The binder covers a patch of loops and neighbouring strands on the CBM21 domain of Rhizopus oryzae glucoamylase 1. This surface mixes hydrophobic and aromatic side chains with lysines and exposed backbone. The binder is an antibody Fv. Its structures, and all effects on binding described here, come from a model that predicts structure, with no laboratory measurement behind them.

Target: ASIPSSASVQLDSYNYDGSTFSGKIYVKNIAYSKKVTVIYADGSDNWNNNGNTIAASYSAPISGSNYEYWTFSASINGIKEFYIKYEVSGKTYYDNNNSANYQVS

Starting design: VH: QVQLVQSGAEVKKPGASVKVSCKASGYTFTDYIINWVRQATGQGLEWMGWMDPQDGDTGYAQKFQGRVTMTRNTSISTAYMELSSLRSEDTAVYYCARQELGDGYGPSPYLGVWGQGTTVTVSS VL: QSVLTQPPSVSAAPGQKVTISCSGSSSSFGRPYVYWYQQLPGTAPKLLIYSDNKRPSGIPDRFSGSKSGTSATLGITGLQTGDEADYYCGTNGFSLTDPIVFGGGTKLTVL

This is the structural model for those sequences.
Amino acid sequence: ASIPSSASVQLDSYNYDGSTFSGKIYVKNIAYSKKVTVIYADGSDNWNNNGNTIAASYSAPISGSNYEYWTFSASINGIKEFYIKYEVSGKTYYDNNNSANYQVS
Amino acid sequence: QVQLVQSGAEVKKPGASVKVSCKASGYTFTDYIINWVRQATGQGLEWMGWMDPQDGDTGYAQKFQGRVTMTRNTSISTAYMELSSLRSEDTAVYYCARQELGDGYGPSPYLGVWGQGTTVTVSS
Amino acid sequence: QSVLTQPPSVSAAPGQKVTISCSGSSSSFGRPYVYWYQQLPGTAPKLLIYSDNKRPSGIPDRFSGSKSGTSATLGITGLQTGDEADYYCGTNGFSLTDPIVFGGGTKLTVL
């Protein structure tokens, strides 16, 4: 994807090779203290009941914009779909791909 | 020249509301978050909240939740802060300030350009 | 309340040096950058130092910033009477709820 026009958090790209799930996220630099979490369903489409979360980490600024890159990487035996949760300045934002979530093939 | 020019001083009675304007010039208004900061006479700086002109999104300090509204009119590059249910302790100078973009030295936002301030006096 | 501690006042003679401290907790203060603002009497704050030690265009090099451990320092050399002002440190908030935090301010008197 390209830099968002207004969303506070948005997936740029991901990769899953059957064992390593990784990706990059556009995050609007609203405030310094941020928490960005990838929340996923396992291969059986089961969510958070197994602690199915991955913490993303700050990676780099994007020069000339109010966005920055955050990245994630985790060893996961099976993943079917995911969305992104972004907490900042007392607010919570989601990227859930317009309520469809991101489907992992 | 990047500039933030605020509306003039206001005198209000307790219980009234005040709306302060902050007109931006010299840059693309929708690219930068605007913060509002106030300062009572002889006191320090107190952060009130932020507003993103791109989509109108906001975040307010807990102290002001329910009393403050921050808005914008992008066609005239102007930000607004409205504070309701005024009390005498709301007497202060109110500033708008532009939150700077990343410059490759880290993600920490800071306030690089300030308006001249708007004095609001709340007297009984 | 401010979570950044500054001395309430400092003073020095013209031509001398002065430092102004700004203290936070070690676990919080080591991550976020520190900013310094000058507020001349009757005026709006002006950014002096960003990202711990960077000067915006137009700020003379006699103003300097540093950060070590739990403390940040604004240094001013070659003091002038026009430097008489209130000085505030600021940082990003230490929690997900408070994005900008100011110190209580330091009044500099040039004697």

Numbering runs sequentially along each chain, without an antibody scheme. Binder residues are marked heavy or light, and all others belong to the target. At the start, CDR-H2 reaches K28 and K91, while CDR-H3 and CDR-L3 meet the target loop running from N29 to K34. Each mutant is made from, and compared with, the best design so far.

Q: What does heavy I33T + heavy D57W + light L96Q do?

A: Predicted affinity falls sharply, and the starting design stays. Heavy I33 rested on I30, heavy D57 paired with K91 and hydrogen-bonded to Y93, and light L96 nestled against S33, K34, K35 and E87. The mutant cannot be placed reliably. Making hydrophobic contacts polar and removing a charge partner could each be costly.

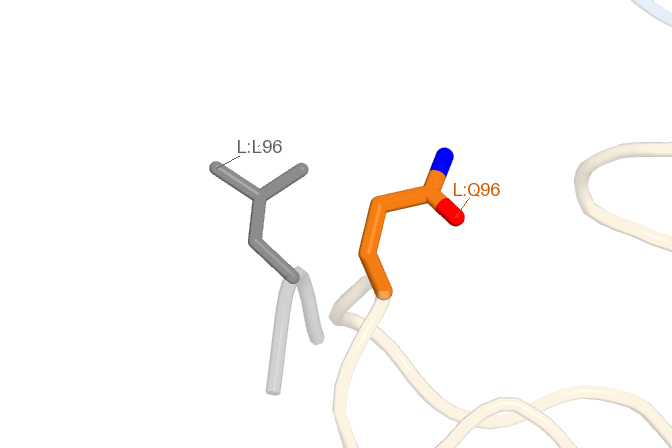
Light L96Q, with the old binder overlaid on the new pose and no target residue near enough to draw; close-ups show old side chains gray, new ones orange and target residues blue. Only one of the repeated predictions is pictured each time, with dashes for its possible hydrogen bonds; a bond that most other predictions lack is treated as absent in the text.

Q: How does heavy P109E + light N92Y + light G93D fare?

A: There is a large fall in predicted affinity, with no dependable pose. Heavy P109 lay against N29, A31 and Y32, light N92 touched Y32, and the light G93 backbone bonded to S33. Added bulk and charge may be too much for this closely held loop.

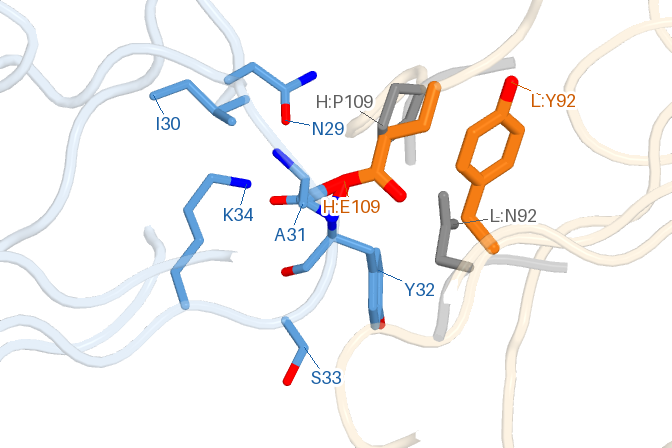
Heavy P109E and light N92Y beside target residues N29 to K34.

Q: What follows from heavy Q54S + heavy P109T + light P32I?

A: Predicted affinity holds level, and the swaps are not kept. Heavy S54 loses the glutamine's hydrogen bond to the S5 backbone, heavy T109 retains only A31, and light I32 meets Y32 as proline did. New contacts, including heavy D55 against S6, may compensate.

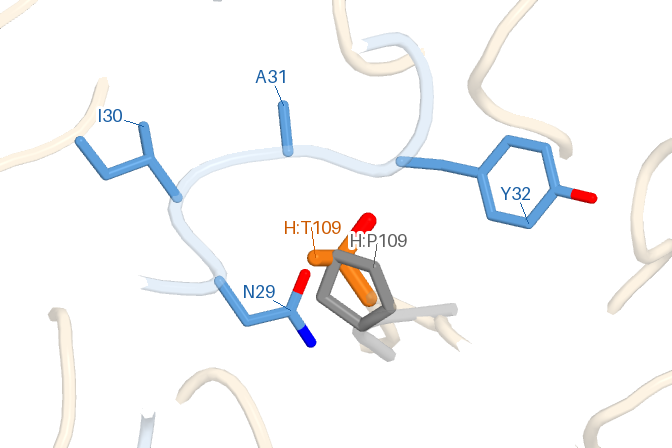
Heavy P109T with target N29, I30, A31 and Y32.

Q: What does light T97E do alone?

A: Predicted affinity rises greatly, making this the best design so far. Both old and new residues only graze S89 and G90 from CDR-L3. Elsewhere, heavy G102 gains backbone hydrogen bonds with G64 and S65, while heavy W50 loses its bond to S89. Local contacts do not explain the gain, although an acid may suit this lysine-bearing surface.

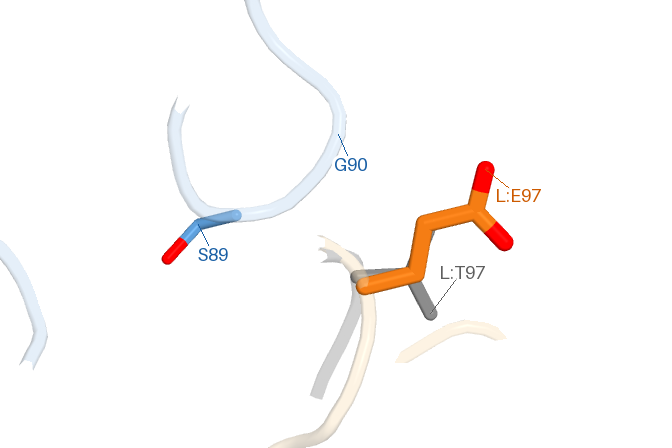
Light T97E near target S89 and G90.

Q: What happens with light N92D + light E97D + light D98E + light P99V?

A: Predicted affinity rises, and all four CDR-L3 swaps are carried forward. Light P99 had no steady contact in the preceding design, whereas valine sits against A31 and S89. Light D92 stays on Y32, and light D97 and light E98 remain peripheral. Heavy W50 regains its S89 bond as the heavy G102 bonds disappear. The valine's packing is a plausible cause, but it is not tested alone.

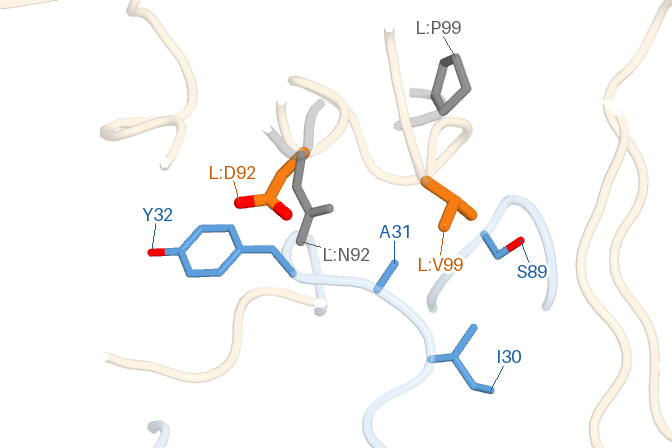
Light P99V and light N92D with target I30, A31, Y32 and S89.

Q: How does heavy Q99L + light R31Y + light L96Y + light D97Y compare?

A: Predicted affinity falls steeply, and no convincing pose emerges. Heavy Q99 hydrogen-bonded to the backbone of N29 and I30, which a leucine side chain cannot do. Large rings also replace the well-packed light L96 and its acidic neighbour, so several explanations compete.

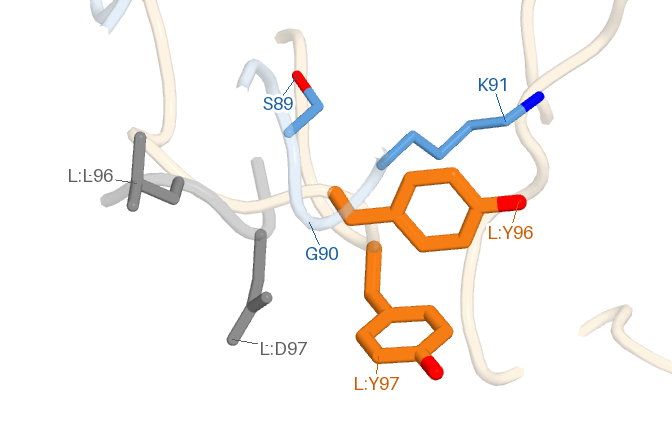
Light L96Y and light D97Y near target S89, G90 and K91, with the old binder overlaid on the new pose.

Q: What comes of heavy W50F + heavy Q54T + heavy T58P + light D97R?

A: Predicted affinity falls. Heavy F50 still covers I30 but lacks tryptophan's ring NH and loses the S89 bond. Heavy T54 trades bonds with S5 and Y67 for packing against S6, while heavy P58 keeps the backbone bond to K91. The salt bridge from heavy D55 to K28 also goes. These losses, or the reversed charge at light R97, could be responsible.

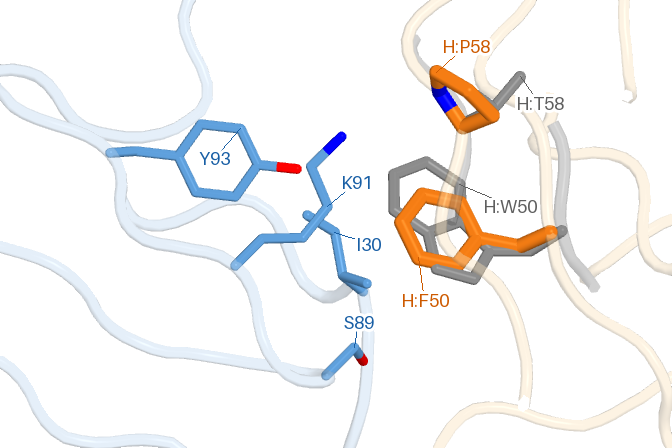
Heavy W50F and heavy T58P with target I30, S89, K91 and Y93.

Q: What is the effect of heavy D55E + heavy L101T + heavy P107Q + light D92V?

A: Predicted affinity falls a long way. Heavy Q107 leaves Y32 but reaches P61 and E68, heavy T101 exchanges some packing for a bond to the S65 backbone, and light V92 stays on Y32. Heavy E55, however, does not keep the K28 salt bridge, and heavy D57 loses its bridge to K91. The new contacts may be poor substitutes for those charge pairs.

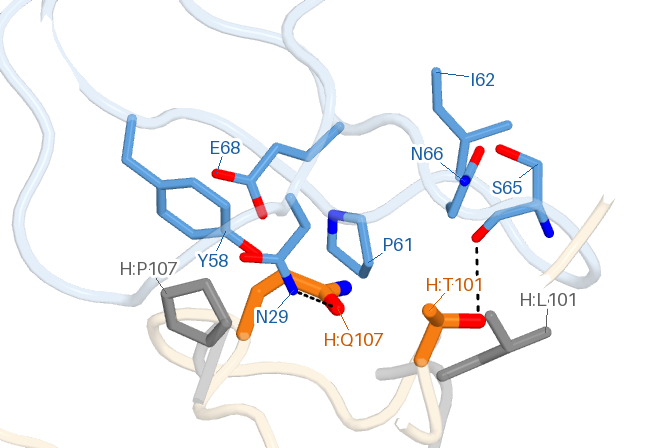
Heavy P107Q and heavy L101T among target N29, Y58, P61, S65, N66 and E68.

Q: What does heavy I33F do alone?

A: It makes predicted affinity fall. The CDR-H1 ring keeps I30 and adds K28, but heavy Q54 loses its hold on S5 and heavy Q99 its bond to N29. The extra bulk seems to push neighbouring polar contacts out of position.

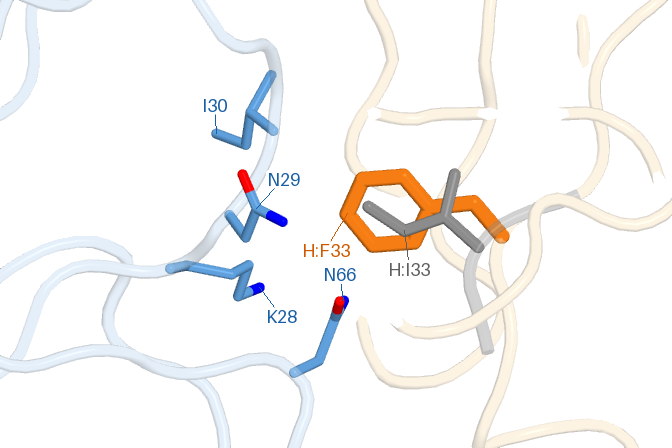
Heavy I33F with target K28, N29, I30 and N66.

Q: What about heavy P109V + light R31T + light D92N + light G93S?

A: Predicted affinity is about unchanged, so the best design so far stands. Heavy V109 keeps A31, light N92 keeps Y32, and light S93 preserves the backbone bond to S33. Light T31 settles against Y32, which arginine only brushed. Gains and losses elsewhere appear to cancel, suggesting that modest side chains fit here.

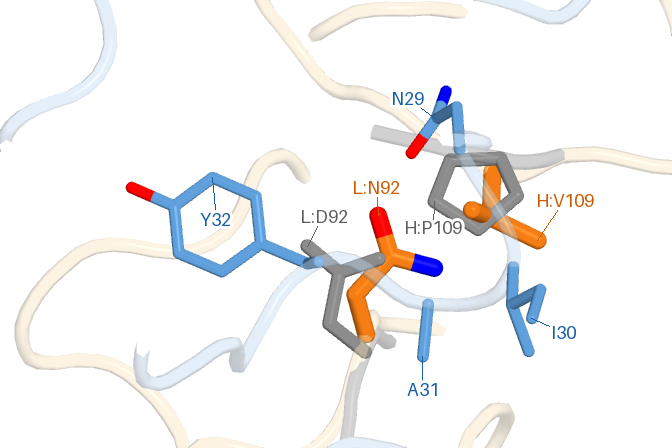
Heavy P109V and light D92N along target N29 to Y32.

Q: How does heavy G106M + light S95Y + light D97S turn out?

A: Predicted affinity falls. Heavy M106 reaches Y32, where the glycine only skimmed Y58, but heavy P107 loses Y32. Both light swaps stay at the margin, yet light L96 loses K35 and light V99 loses S89. Disturbed packing or the missing acid may outweigh the methionine's contact.

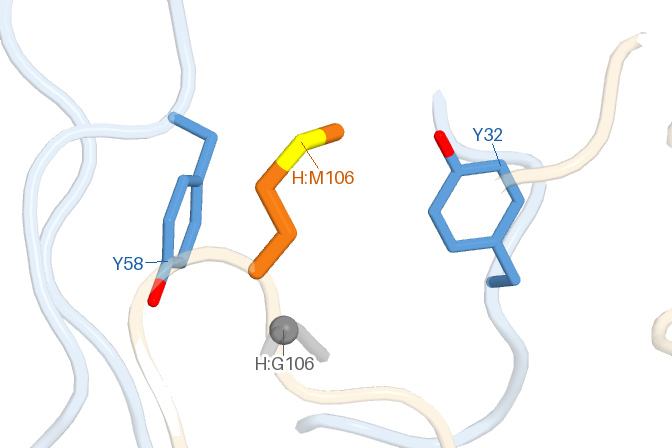
Heavy G106M with target Y32 and Y58.

Q: What does light L96Y do alone?

A: Predicted affinity falls heavily. Leucine fitted against S33, K34, K35 and E87 while its backbone bonded to S89 and G90. Tyrosine holds only G90, and farther away heavy I33 and heavy Q99 lose I30. The site probably suits a branched aliphatic group and cannot seat the larger ring. This swap could also account for much of the fall in the earlier mutant containing it.

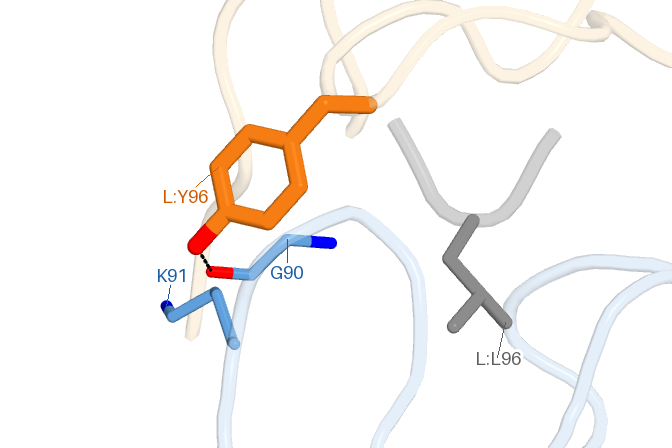
Light L96Y near target G90 and K91, with the old binder overlaid on the new pose.

Q: What results from heavy I33S + heavy Q99F + light V99G?

A: The fall in predicted affinity is large, and the binding pose is uncertain. The old residues gripped N29, I30 and A31, with light V99 also on S89. Serine and glycine offer less hydrophobic surface, and phenylalanine cannot supply glutamine's hydrogen bonds. Any of these could matter.

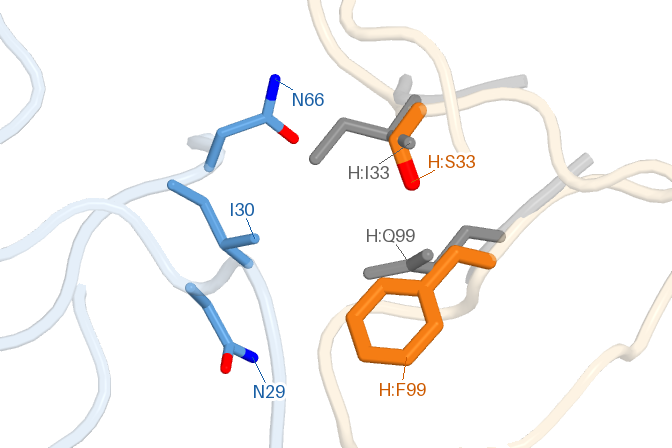
Heavy Q99F and heavy I33S with target N29, I30 and N66.

Q: How does heavy Q54G + light G93D + light S95T fare?

A: Predicted affinity falls sharply. Heavy G54 gives up S5 and Y67, and light T95 loses a faint touch on S33. Light D93 keeps its backbone bond to S33, but heavy I33 and heavy Q99 lose I30. Both mutants containing light G93D fare badly, which makes it a suspect without isolating it.

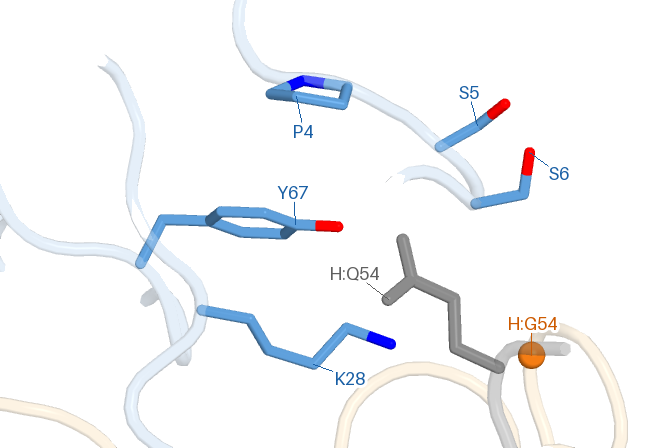
Heavy Q54G with target P4, S5, S6, K28 and Y67.

Q: What follows from heavy G106L + heavy S108W + light R31Y + light F94L?

A: There is a fall in predicted affinity. All four positions were marginal, and the enlarged heavy residues remain so. Light Y31 now leans on Y32 and the light L94 backbone bonds to S33. Meanwhile heavy I33 loses I30, heavy Q99 loses N29 and heavy L101 loses S65, so bulk at the rim may unsettle the centre.

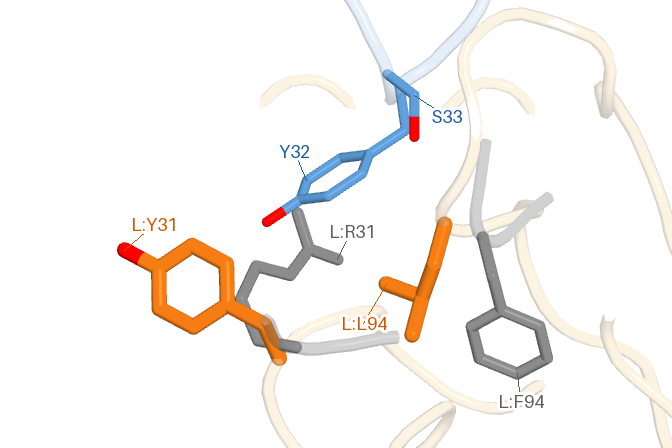
Light R31Y and light F94L beside target Y32 and S33.

Q: What happens with heavy Q54A + heavy P109V + light R31T + light F94D?

A: Predicted affinity stays steady, and nothing is carried forward. Heavy A54 loses the bonds to S5 and Y67, heavy V109 keeps A31, light T31 closes on Y32, and light D94 remains peripheral. New backbone bonds from heavy G102 and heavy S108 may offset the loss. As with serine earlier, heavy Q54 looks replaceable.

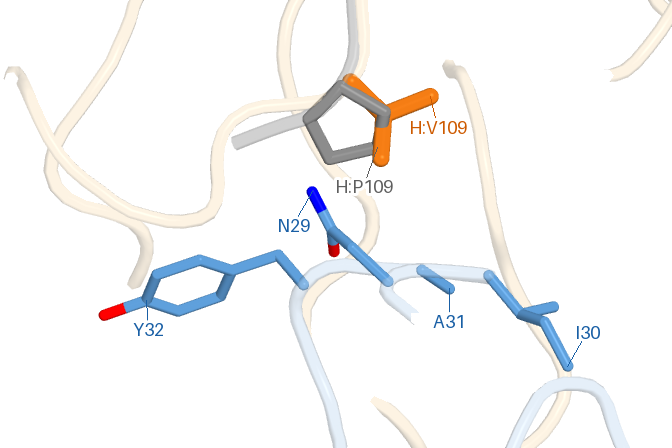
Heavy P109V facing target N29, I30, A31 and Y32.

Q: What does heavy P107D do alone?

A: Predicted affinity falls. The backbone bond to N29 survives, but the proline's packing against Y32 and Y58 is gone, and gains elsewhere do not make up for it. These aromatic rings probably prefer a rigid, nonpolar partner to a carboxylate, which is costly to take out of water.

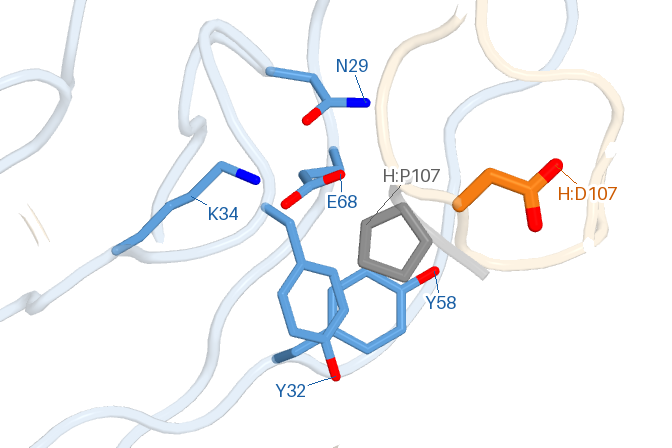
Heavy P107D with target N29, Y32, K34, Y58 and E68.

Q: How does heavy D31Q + heavy W50M + heavy P107M compare?

A: Predicted affinity falls greatly, leaving no trustworthy pose. Heavy D31 scarcely met N66, but heavy W50 engaged I30 and S89, and heavy P107 lay against Y32 and Y58. Flexible methionines may fail to reproduce the shapes of those rings, despite being hydrophobic.

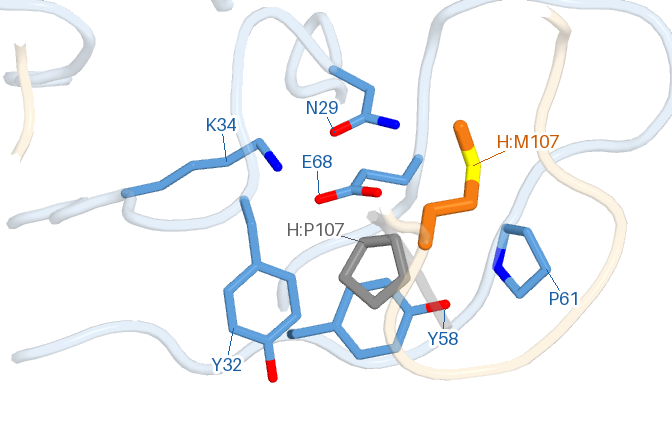
Heavy P107M among target N29, Y32, K34, Y58, P61 and E68.

Q: What is the effect of heavy G104S + heavy P109V + light R31T?

A: Predicted affinity rises slightly, and the swaps are kept. Like the residues they replace, heavy S104 makes no lasting contact, heavy V109 rests on A31, and light T31 grazes Y32. Heavy Q99 loses its bond to I30, so the contacts do not explain the gain. Serine might restrain CDR-H3, but the earlier neutral mutants containing the other two swaps had further changes, leaving the credit unclear.

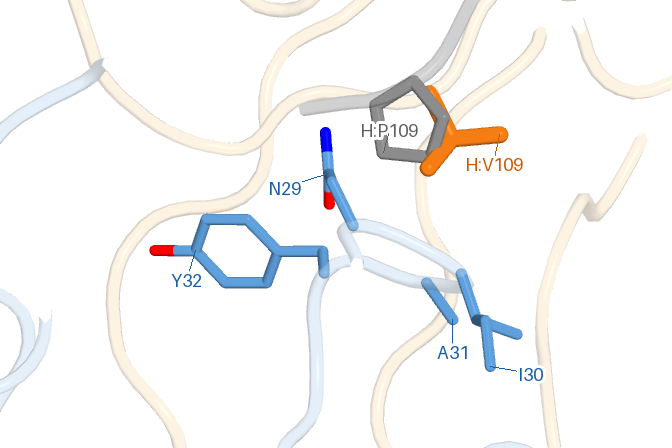
Heavy P109V beside target residues N29 to Y32.

This last mutant is the best design overall, with predicted affinity far above the start and a moderately confident modelled interface. Relative to the start, it carries heavy G104S + heavy P109V + light R31T + light N92D + light T97D + light D98E + light P99V.

Final design: VH: QVQLVQSGAEVKKPGASVKVSCKASGYTFTDYIINWVRQATGQGLEWMGWMDPQDGDTGYAQKFQGRVTMTRNTSISTAYMELSSLRSEDTAVYYCARQELGDSYGPSVYLGVWGQGTTVTVSS VL: QSVLTQPPSVSAAPGQKVTISCSGSSSSFGTPYVYWYQQLPGTAPKLLIYSDNKRPSGIPDRFSGSKSGTSATLGITGLQTGDEADYYCGTDGFSLDEVIVFGGGTKLTVL

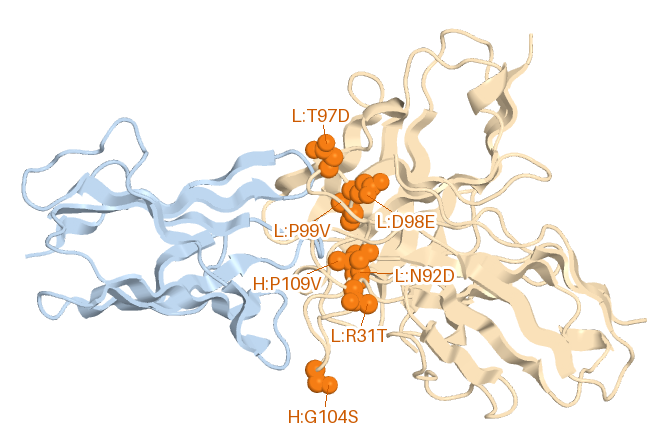
The whole final complex, with the target pale blue, the binder pale orange and side chains that differ from the start as orange spheres.

The predictions favor a close fit around the target loop from N29 to K34. Single swaps give the clearest guidance: leucine over tyrosine at light 96, against S33, K34, K35 and E87; isoleucine over phenylalanine at heavy 33, on I30; and proline over aspartate at heavy 107, against Y32 and Y58. At light 97, glutamate is strongly favored over threonine despite little direct contact, and the best design keeps an acid there as aspartate.

Combined swaps give less certain support for heavy W50 on I30 and S89, heavy Q99 bonding to the loop backbone, and light V99 on A31 and S89. They also favor aspartates at heavy 55 and heavy 57 to pair with K28 and K91, alongside the untested heavy D52. Heavy 109 accepts proline, threonine or valine, and heavy 54 can accept serine or alanine. The changes to avoid, by these predictions, are larger rings at snug aliphatic sites, loss of the lysine salt bridges, and probably an acid at light 93 or bulk at the rim that adds a contact while loosening the central ones.